User: The target is a DUF2470 domain-containing protein from Actinomycetota, possibly a single domain of it, and the binder is an 85-residue minibinder.

Target sequence: MSPSNPFSPEVVAAVTAHMNGDHPEDTLLICRALGGQPEATAARMTGLDGDGGDYAVTVDGTEHAVRVPWARPLTERAQIRAEVVRMYQESCDRLGVTPRGRH

Starting design: MTLVAKAYVRRRRRGISWEEAAEQALREASREELEAFFAASPSSEAAELRERYIANGGKLTDPKLLSDLSDYLADEVAMYEAKHQ

A model of the two together, with the target as the first chain:
Amino acid sequence: MSPSNPFSPEVVAAVTAHMNGDHPEDTLLICRALGGQPEATAARMTGLDGDGGDYAVTVDGTEHAVRVPWARPLTERAQIRAEVVRMYQESCDRLGVTPRGRH
Amino acid sequence: MTLVAKAYVRRRRRGISWEEAAEQALREASREELEAFFAASPSSEAAELRERYIANGGKLTDPKLLSDLSDYLADEVAMYEAKHQ
Repeated sequence: MSPSNPFSPEVVAAVTAHMNGDHPEDTLLICRALGGQPEATAARMTGLDGDGGDYAVTVDGTEHAVRVPWARPLTERAQIRAEVVRMYQESCDRLGVTPRGRH
Repeated sequence: MTLVAKAYVRRRRRGISWEEAAEQALREASREELEAFFAASPSSEAAELRERYIANGGKLTDPKLLSDLSDYLADEVAMYEAKHQ
């Protein structure tokens, strides 16, 4: 396995489980706007490292891998938190979606 | 938003670091408040953290558990606030 990933398997599992369990719609927006997949109908996070996130994206019933780079290299879990929020907000801006939920 | 999350946000608004705010909010929370916090999330991460909390005797004396739970709390609040401005 690559020794260059600053995030342990436990951190990767925790972040992906959190995003997929609590924020699947946010993940789809990110993949549509920043992952170059505007026609995606589903997305899930499959992994991450210091340079970006890995996603499985469904387009026209077919799933394929998509990589979305971070704006800068990350080395700490708190930086993933901040970057995912930034990516979500940027994705909402690009797609014309209000960043708040229903209210 | 749970009482644990509210306690965290209150400290953040006072300028306390995210690490200290999370630790303080978690340490002051009752077991009932922590159980409500775990129950608010359907994620497997929340379920796993709860199991570790129970295995630690319902205490946050294990520094790794406290650290992991602090990260989870901060992550949840960050996404909540991004959506509910």

What is the site like?

Model: It is mostly helical. On the target, one stretch presents H18, H23 and the acidic D22 and D26, while another presents the basic R77 and R81 along with A78, V85 and Y88. All structures and outcomes here are computed rather than measured, with binding judged from predicted interfaces.

User: The starting sequence is our first working design. What does the replacement W18->K do, given that the binder's W18, in helix 2, rests on target A78?

Model: It ranks worse, and the binder cannot be placed reliably. Lysine probably lacks the broad nonpolar face that suits this patch.

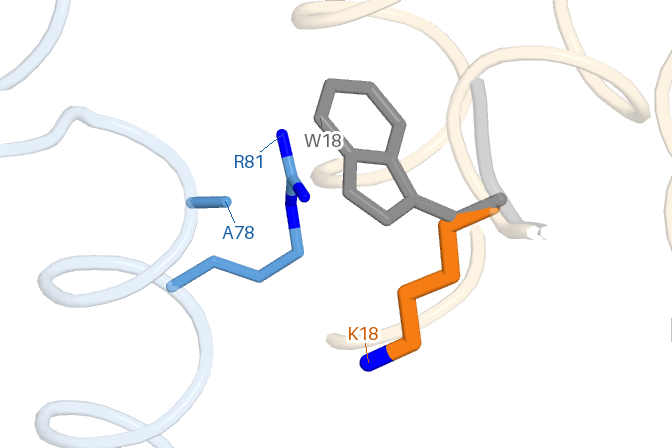
W18->K overlaid on the earlier pose near target A78 and R81, with the old side chain gray, the new one orange and target residues blue. Only one of the repeated predictions is pictured each time, with dashes for its possible hydrogen bonds; the text goes by what most predictions agree on, which may be fewer bonds.

User: In binder helix 5, D75 forms salt bridges with target R77 and R81. What about D75->R?

Model: The predicted effect is negative, with no dependable binding arrangement. Reversing the charge likely turns attraction to those arginines into repulsion.

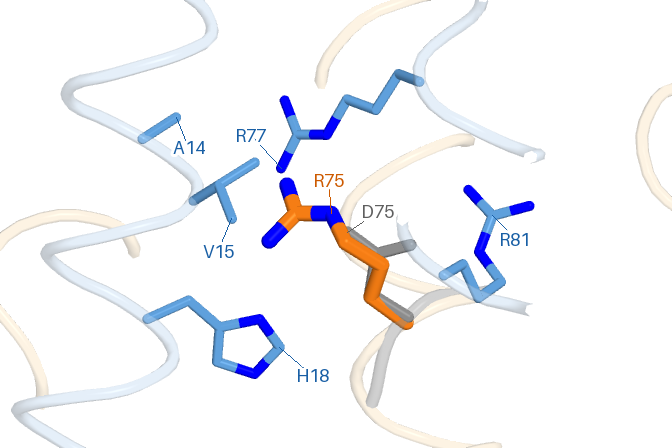
D75->R overlaid on the earlier pose, beside target H18, R77 and R81.

User: Binder D71 lies against target R77 and meets R81 through a salt bridge and a backbone hydrogen bond. How does D71->Q fare?

Model: This variant is expected to be a weaker binder. Its placement is uncertain, but neutral glutamine cannot keep the salt bridge, and its extra length may fit poorly.

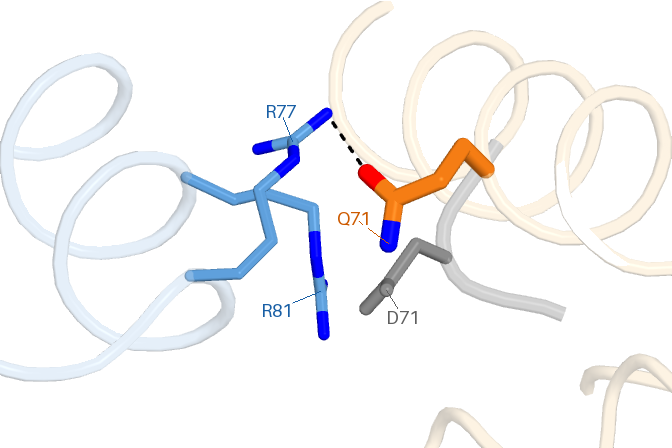
D71->Q with target R77 and R81.

User: And M79->G, where the binder's methionine touches target H23, D26 and V85?

Model: That ranks worse, and no clear complex emerges. Glycine presumably leaves a gap at the interface and may also loosen helix 5.

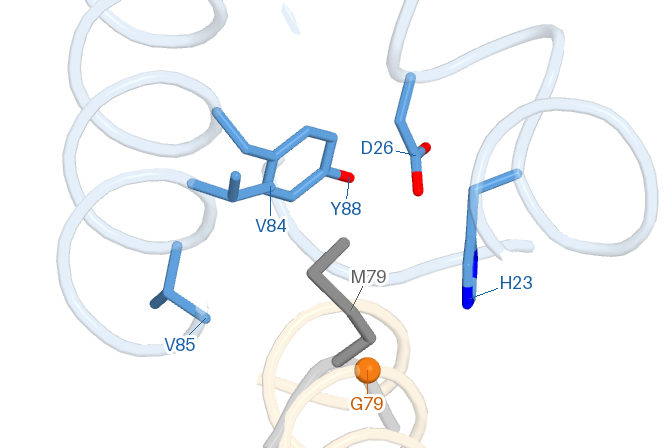
M79->G overlaid on the earlier pose, near target H23, D26, V85 and Y88.

User: Binder A82 sits against target V85. What follows from A82->Y?

Model: The effect is predicted to be negative, without a trustworthy placement. Tyrosine may be too bulky where the helix comes this close. The working design is still the starting sequence.

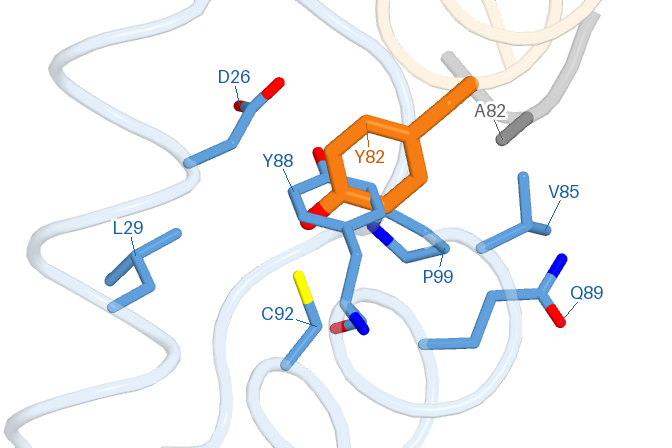
A82->Y overlaid on the earlier pose, near target V85, Y88 and Q89.

User: Binder Y72 leans on target H18. What does Y72->K do?

Model: It ranks far better and joins the working design. K72 makes a salt bridge with target D22, although binder M79 loses contact with target V85. Lysine may ease repulsion between D22 and the nearby binder E76, or this polar spot may simply suit something less bulky than tyrosine.

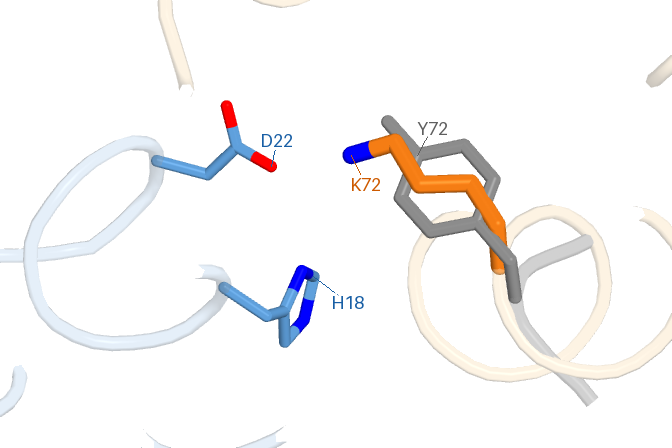
Y72->K with target H18 and D22.

User: Binder M79 now contacts target H23 and Y88. What about M79->W?

Model: A stronger binder is expected, so W79 is carried forward. It nestles among target M19, H23, D26, V84, V85 and Y88 and hydrogen-bonds to H23, suggesting that the large ring fills a hollow methionine only partly occupies. Elsewhere, binder S43 gains a hydrogen bond to target D22, and binder E45 trades its salt bridge with target R77 for contact with H18.

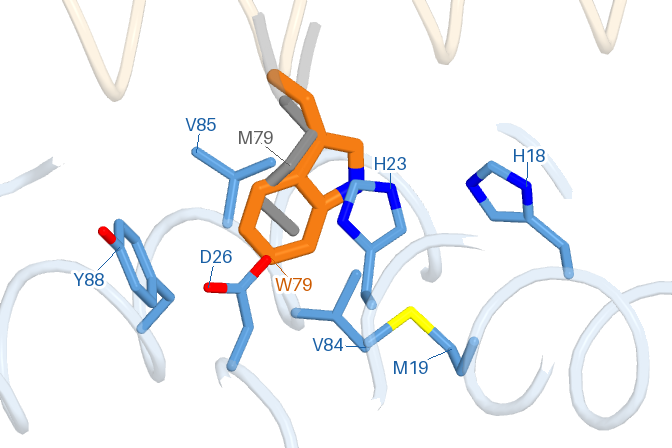
M79->W among target M19, H23, D26, V84, V85 and Y88.

User: The next trial pairs P42->R with H84->N, both in binder loops. P42 grazes target R102, and H84 rests on target G101.

Model: Together they rank better, and both enter the working design. R42 makes a backbone hydrogen bond to target D22, while N84 only brushes target R100. Binder D71 regains its backbone hydrogen bond to target R81, and the new S43 and E45 contacts disappear. The loop may sit better against D22, but neither replacement can be credited alone.

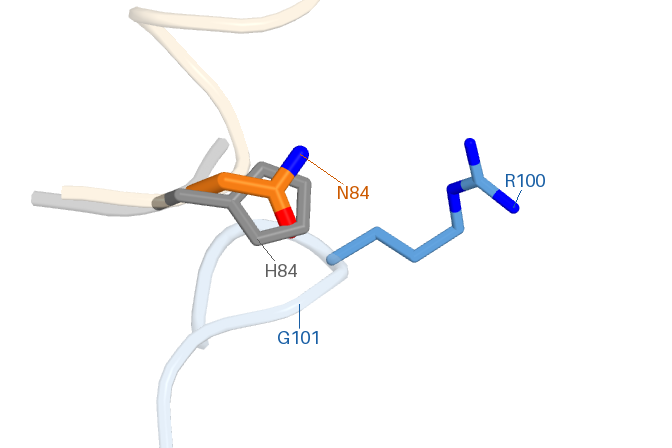
H84->N with target R100 and G101.

User: What about E19->A with W79->M? Binder E19 has no consistent target contact, while W79 occupies the hollow between target M19 and Y88.

Model: The predicted effect is strongly negative, and the binder finds no reliable position. Losing the ring plausibly contributes, given the earlier comparison at 79, but E19->A may share the cost.

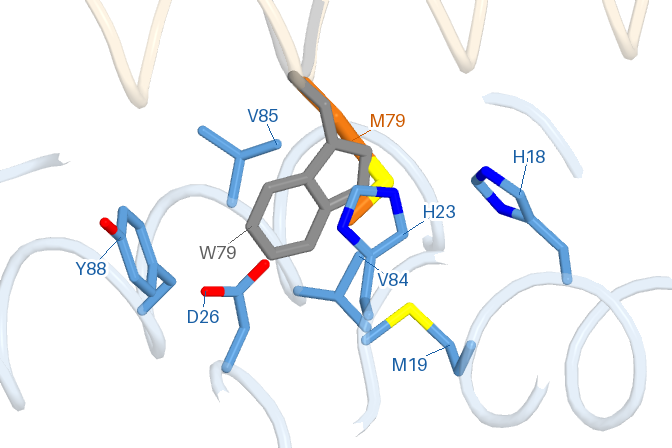
W79->M overlaid on the earlier pose, among target M19, H23, V84 and Y88.

User: Suppose W79->M comes with W18->P instead, where binder W18 touches target A78 and R81?

Model: That ranks far worse, again with no settled placement. Both aromatic surfaces are gone and proline may distort helix 2, though these effects cannot be separated.

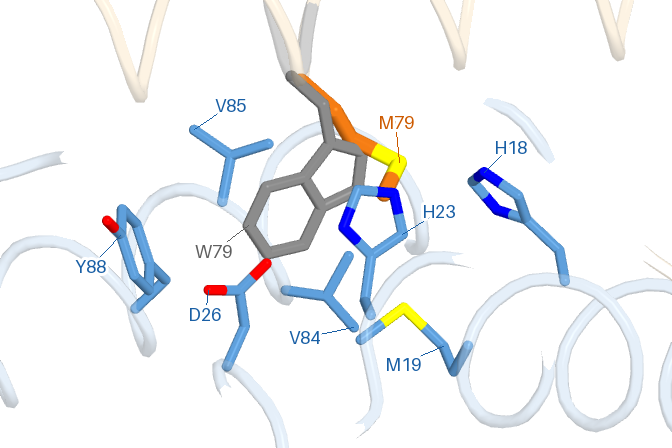
W79->M overlaid on the earlier pose, near target H23, D26, V85 and Y88.

User: Another trial combines W18->M and D75->E. Binder W18 contacts target A78 and R81, while D75 touches target H18 and pairs with R77 and R81.

Model: It is expected to be a much weaker binder, and its geometry is unresolved. Methionine stays nonpolar and glutamate stays acidic, so shape or reach probably matters at one or both positions.

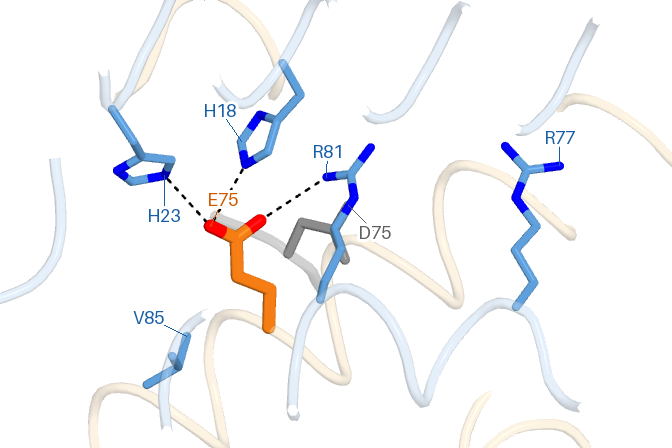
D75->E with target H18, R77 and R81.

User: Binder S41, in a loop, hydrogen-bonds to target D22. What happens with S41->A?

Model: The variant ranks worse. Alanine makes no lasting contact, and binder R42 also loses its bond to D22, even as binder E19 gains a salt bridge with target R81. The serine hydroxyl likely helps hold this loop against the target.

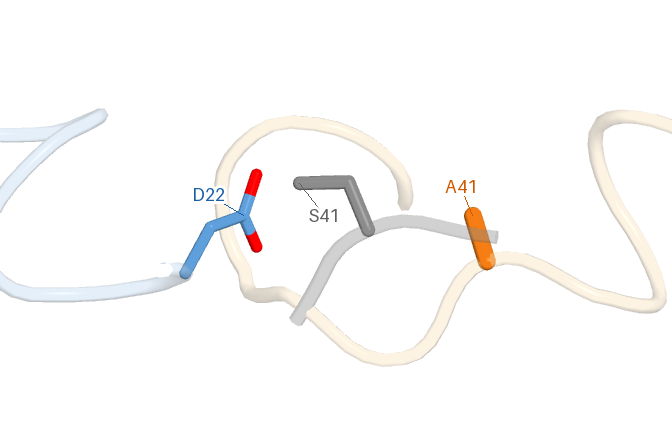
S41->A with target D22.

User: How about E45->H plus D75->G? Binder E45, in helix 4, skims target A14, A17, H18 and R77, and D75 bridges target R77 and R81.

Model: A large negative effect is predicted, with no convincing complex. Losing the aspartate's salt bridges and putting glycine in a helix are likely causes, though the histidine's share is unknown.

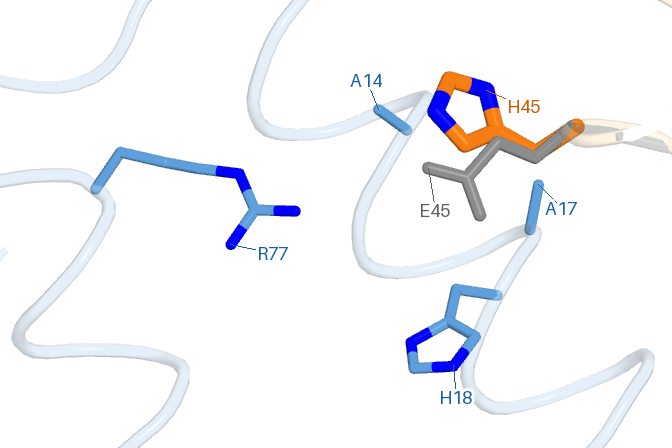
E45->H overlaid on the earlier pose, near target A14, A17, H18 and R77.

User: And E45->V with K83->I? Binder E45 has those same light contacts, while K83 forms a salt bridge with target D26 and lies along Y88 and R100.

Model: This pair ranks far worse and cannot be positioned with any certainty. Isoleucine lacks lysine's charge and reach, which may account for it, but valine could also unsettle helix 4.

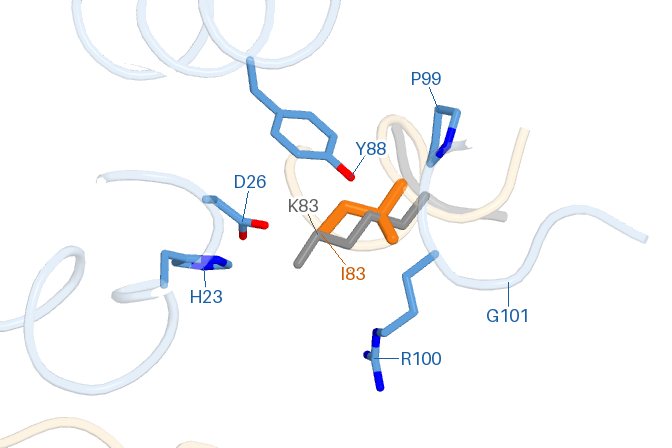
K83->I overlaid on the earlier pose, near target D26, Y88 and R100.

User: Binder D71 still touches target R77, with a salt bridge and a backbone hydrogen bond to R81. What does D71->E do?

Model: The prediction is a much weaker binder. E71 forms salt bridges with both arginines, yet its backbone hydrogen bond is gone. Binder W18 also leaves target R81, and binder S41 and R42 release target D22. The longer side chain may shift the whole binder. Since glutamine also ranks worse here, aspartate's short length seems to matter.

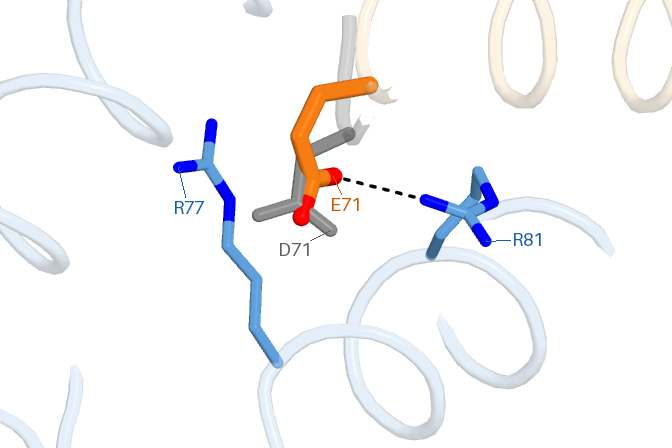
D71->E with target R77 and R81.

User: What about A5->E with K72->H? Binder A5, in helix 1, has no regular target contact, and K72 pairs with target D22.

Model: The predicted effect is positive, and both are kept. H72 gives up the salt bridge to rest against target H18 and hydrogen-bond to it, while E5 makes no stable contact. Binder W18 moves from target A78 to A82, and binder E19 gains contact with target A78 and a salt bridge with R81. Histidine may offer a compact polar fit, though its effect is not isolated from that of A5->E.

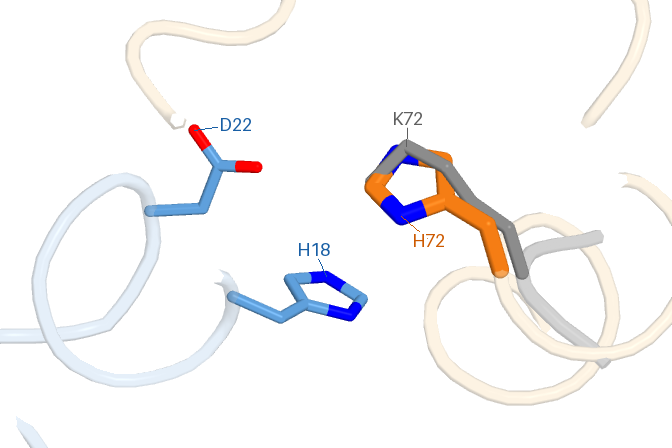
K72->H with target H18 and D22.

User: Which design is best overall?

Model: It is the one carrying A5->E, P42->R, Y72->H, M79->W and H84->N. It ranks far better than the start, and its interface is predicted with confidence.

Final design: MTLVEKAYVRRRRRGISWEEAAEQALREASREELEAFFAASRSSEAAELRERYIANGGKLTDPKLLSDLSDHLADEVAWYEAKNQ

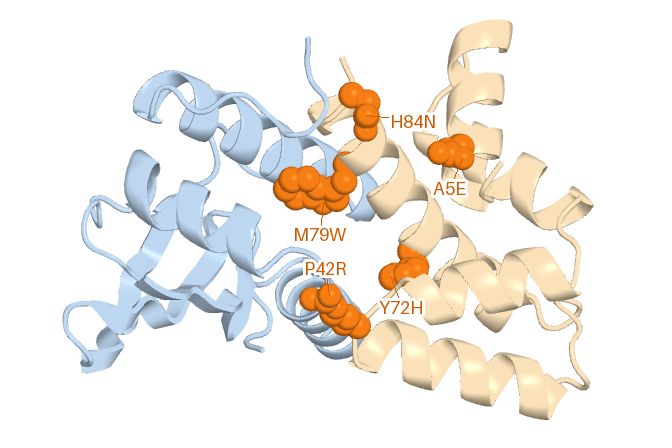
The whole final complex, with the target pale blue, the binder pale orange and side chains that differ from the start as orange spheres.

User: What does this target want from a binder?

Model: The predictions favor an interface carried by binder helix 5. It has short acidic side chains at 71 and 75 facing the target's R77 and R81 patch, and tryptophan at 79 filling the hollow lined by target M19, H23, V84, V85 and Y88. At binder position 72 they favor a polar partner for target H18 or D22, with the histidine and lysine designs both ranking above tyrosine.

Around that core, they favor the binder's tryptophan at 18, serine at 41 for hydrogen bonding to target D22, and a small alanine at 82. Lysine at 83, opposite target D26, also looks useful, though it is only replaced as part of a pair.

They argue against reversing the charge at 75, emptying 79, adding tyrosine's bulk at 82, or lengthening 71 even with its charge preserved.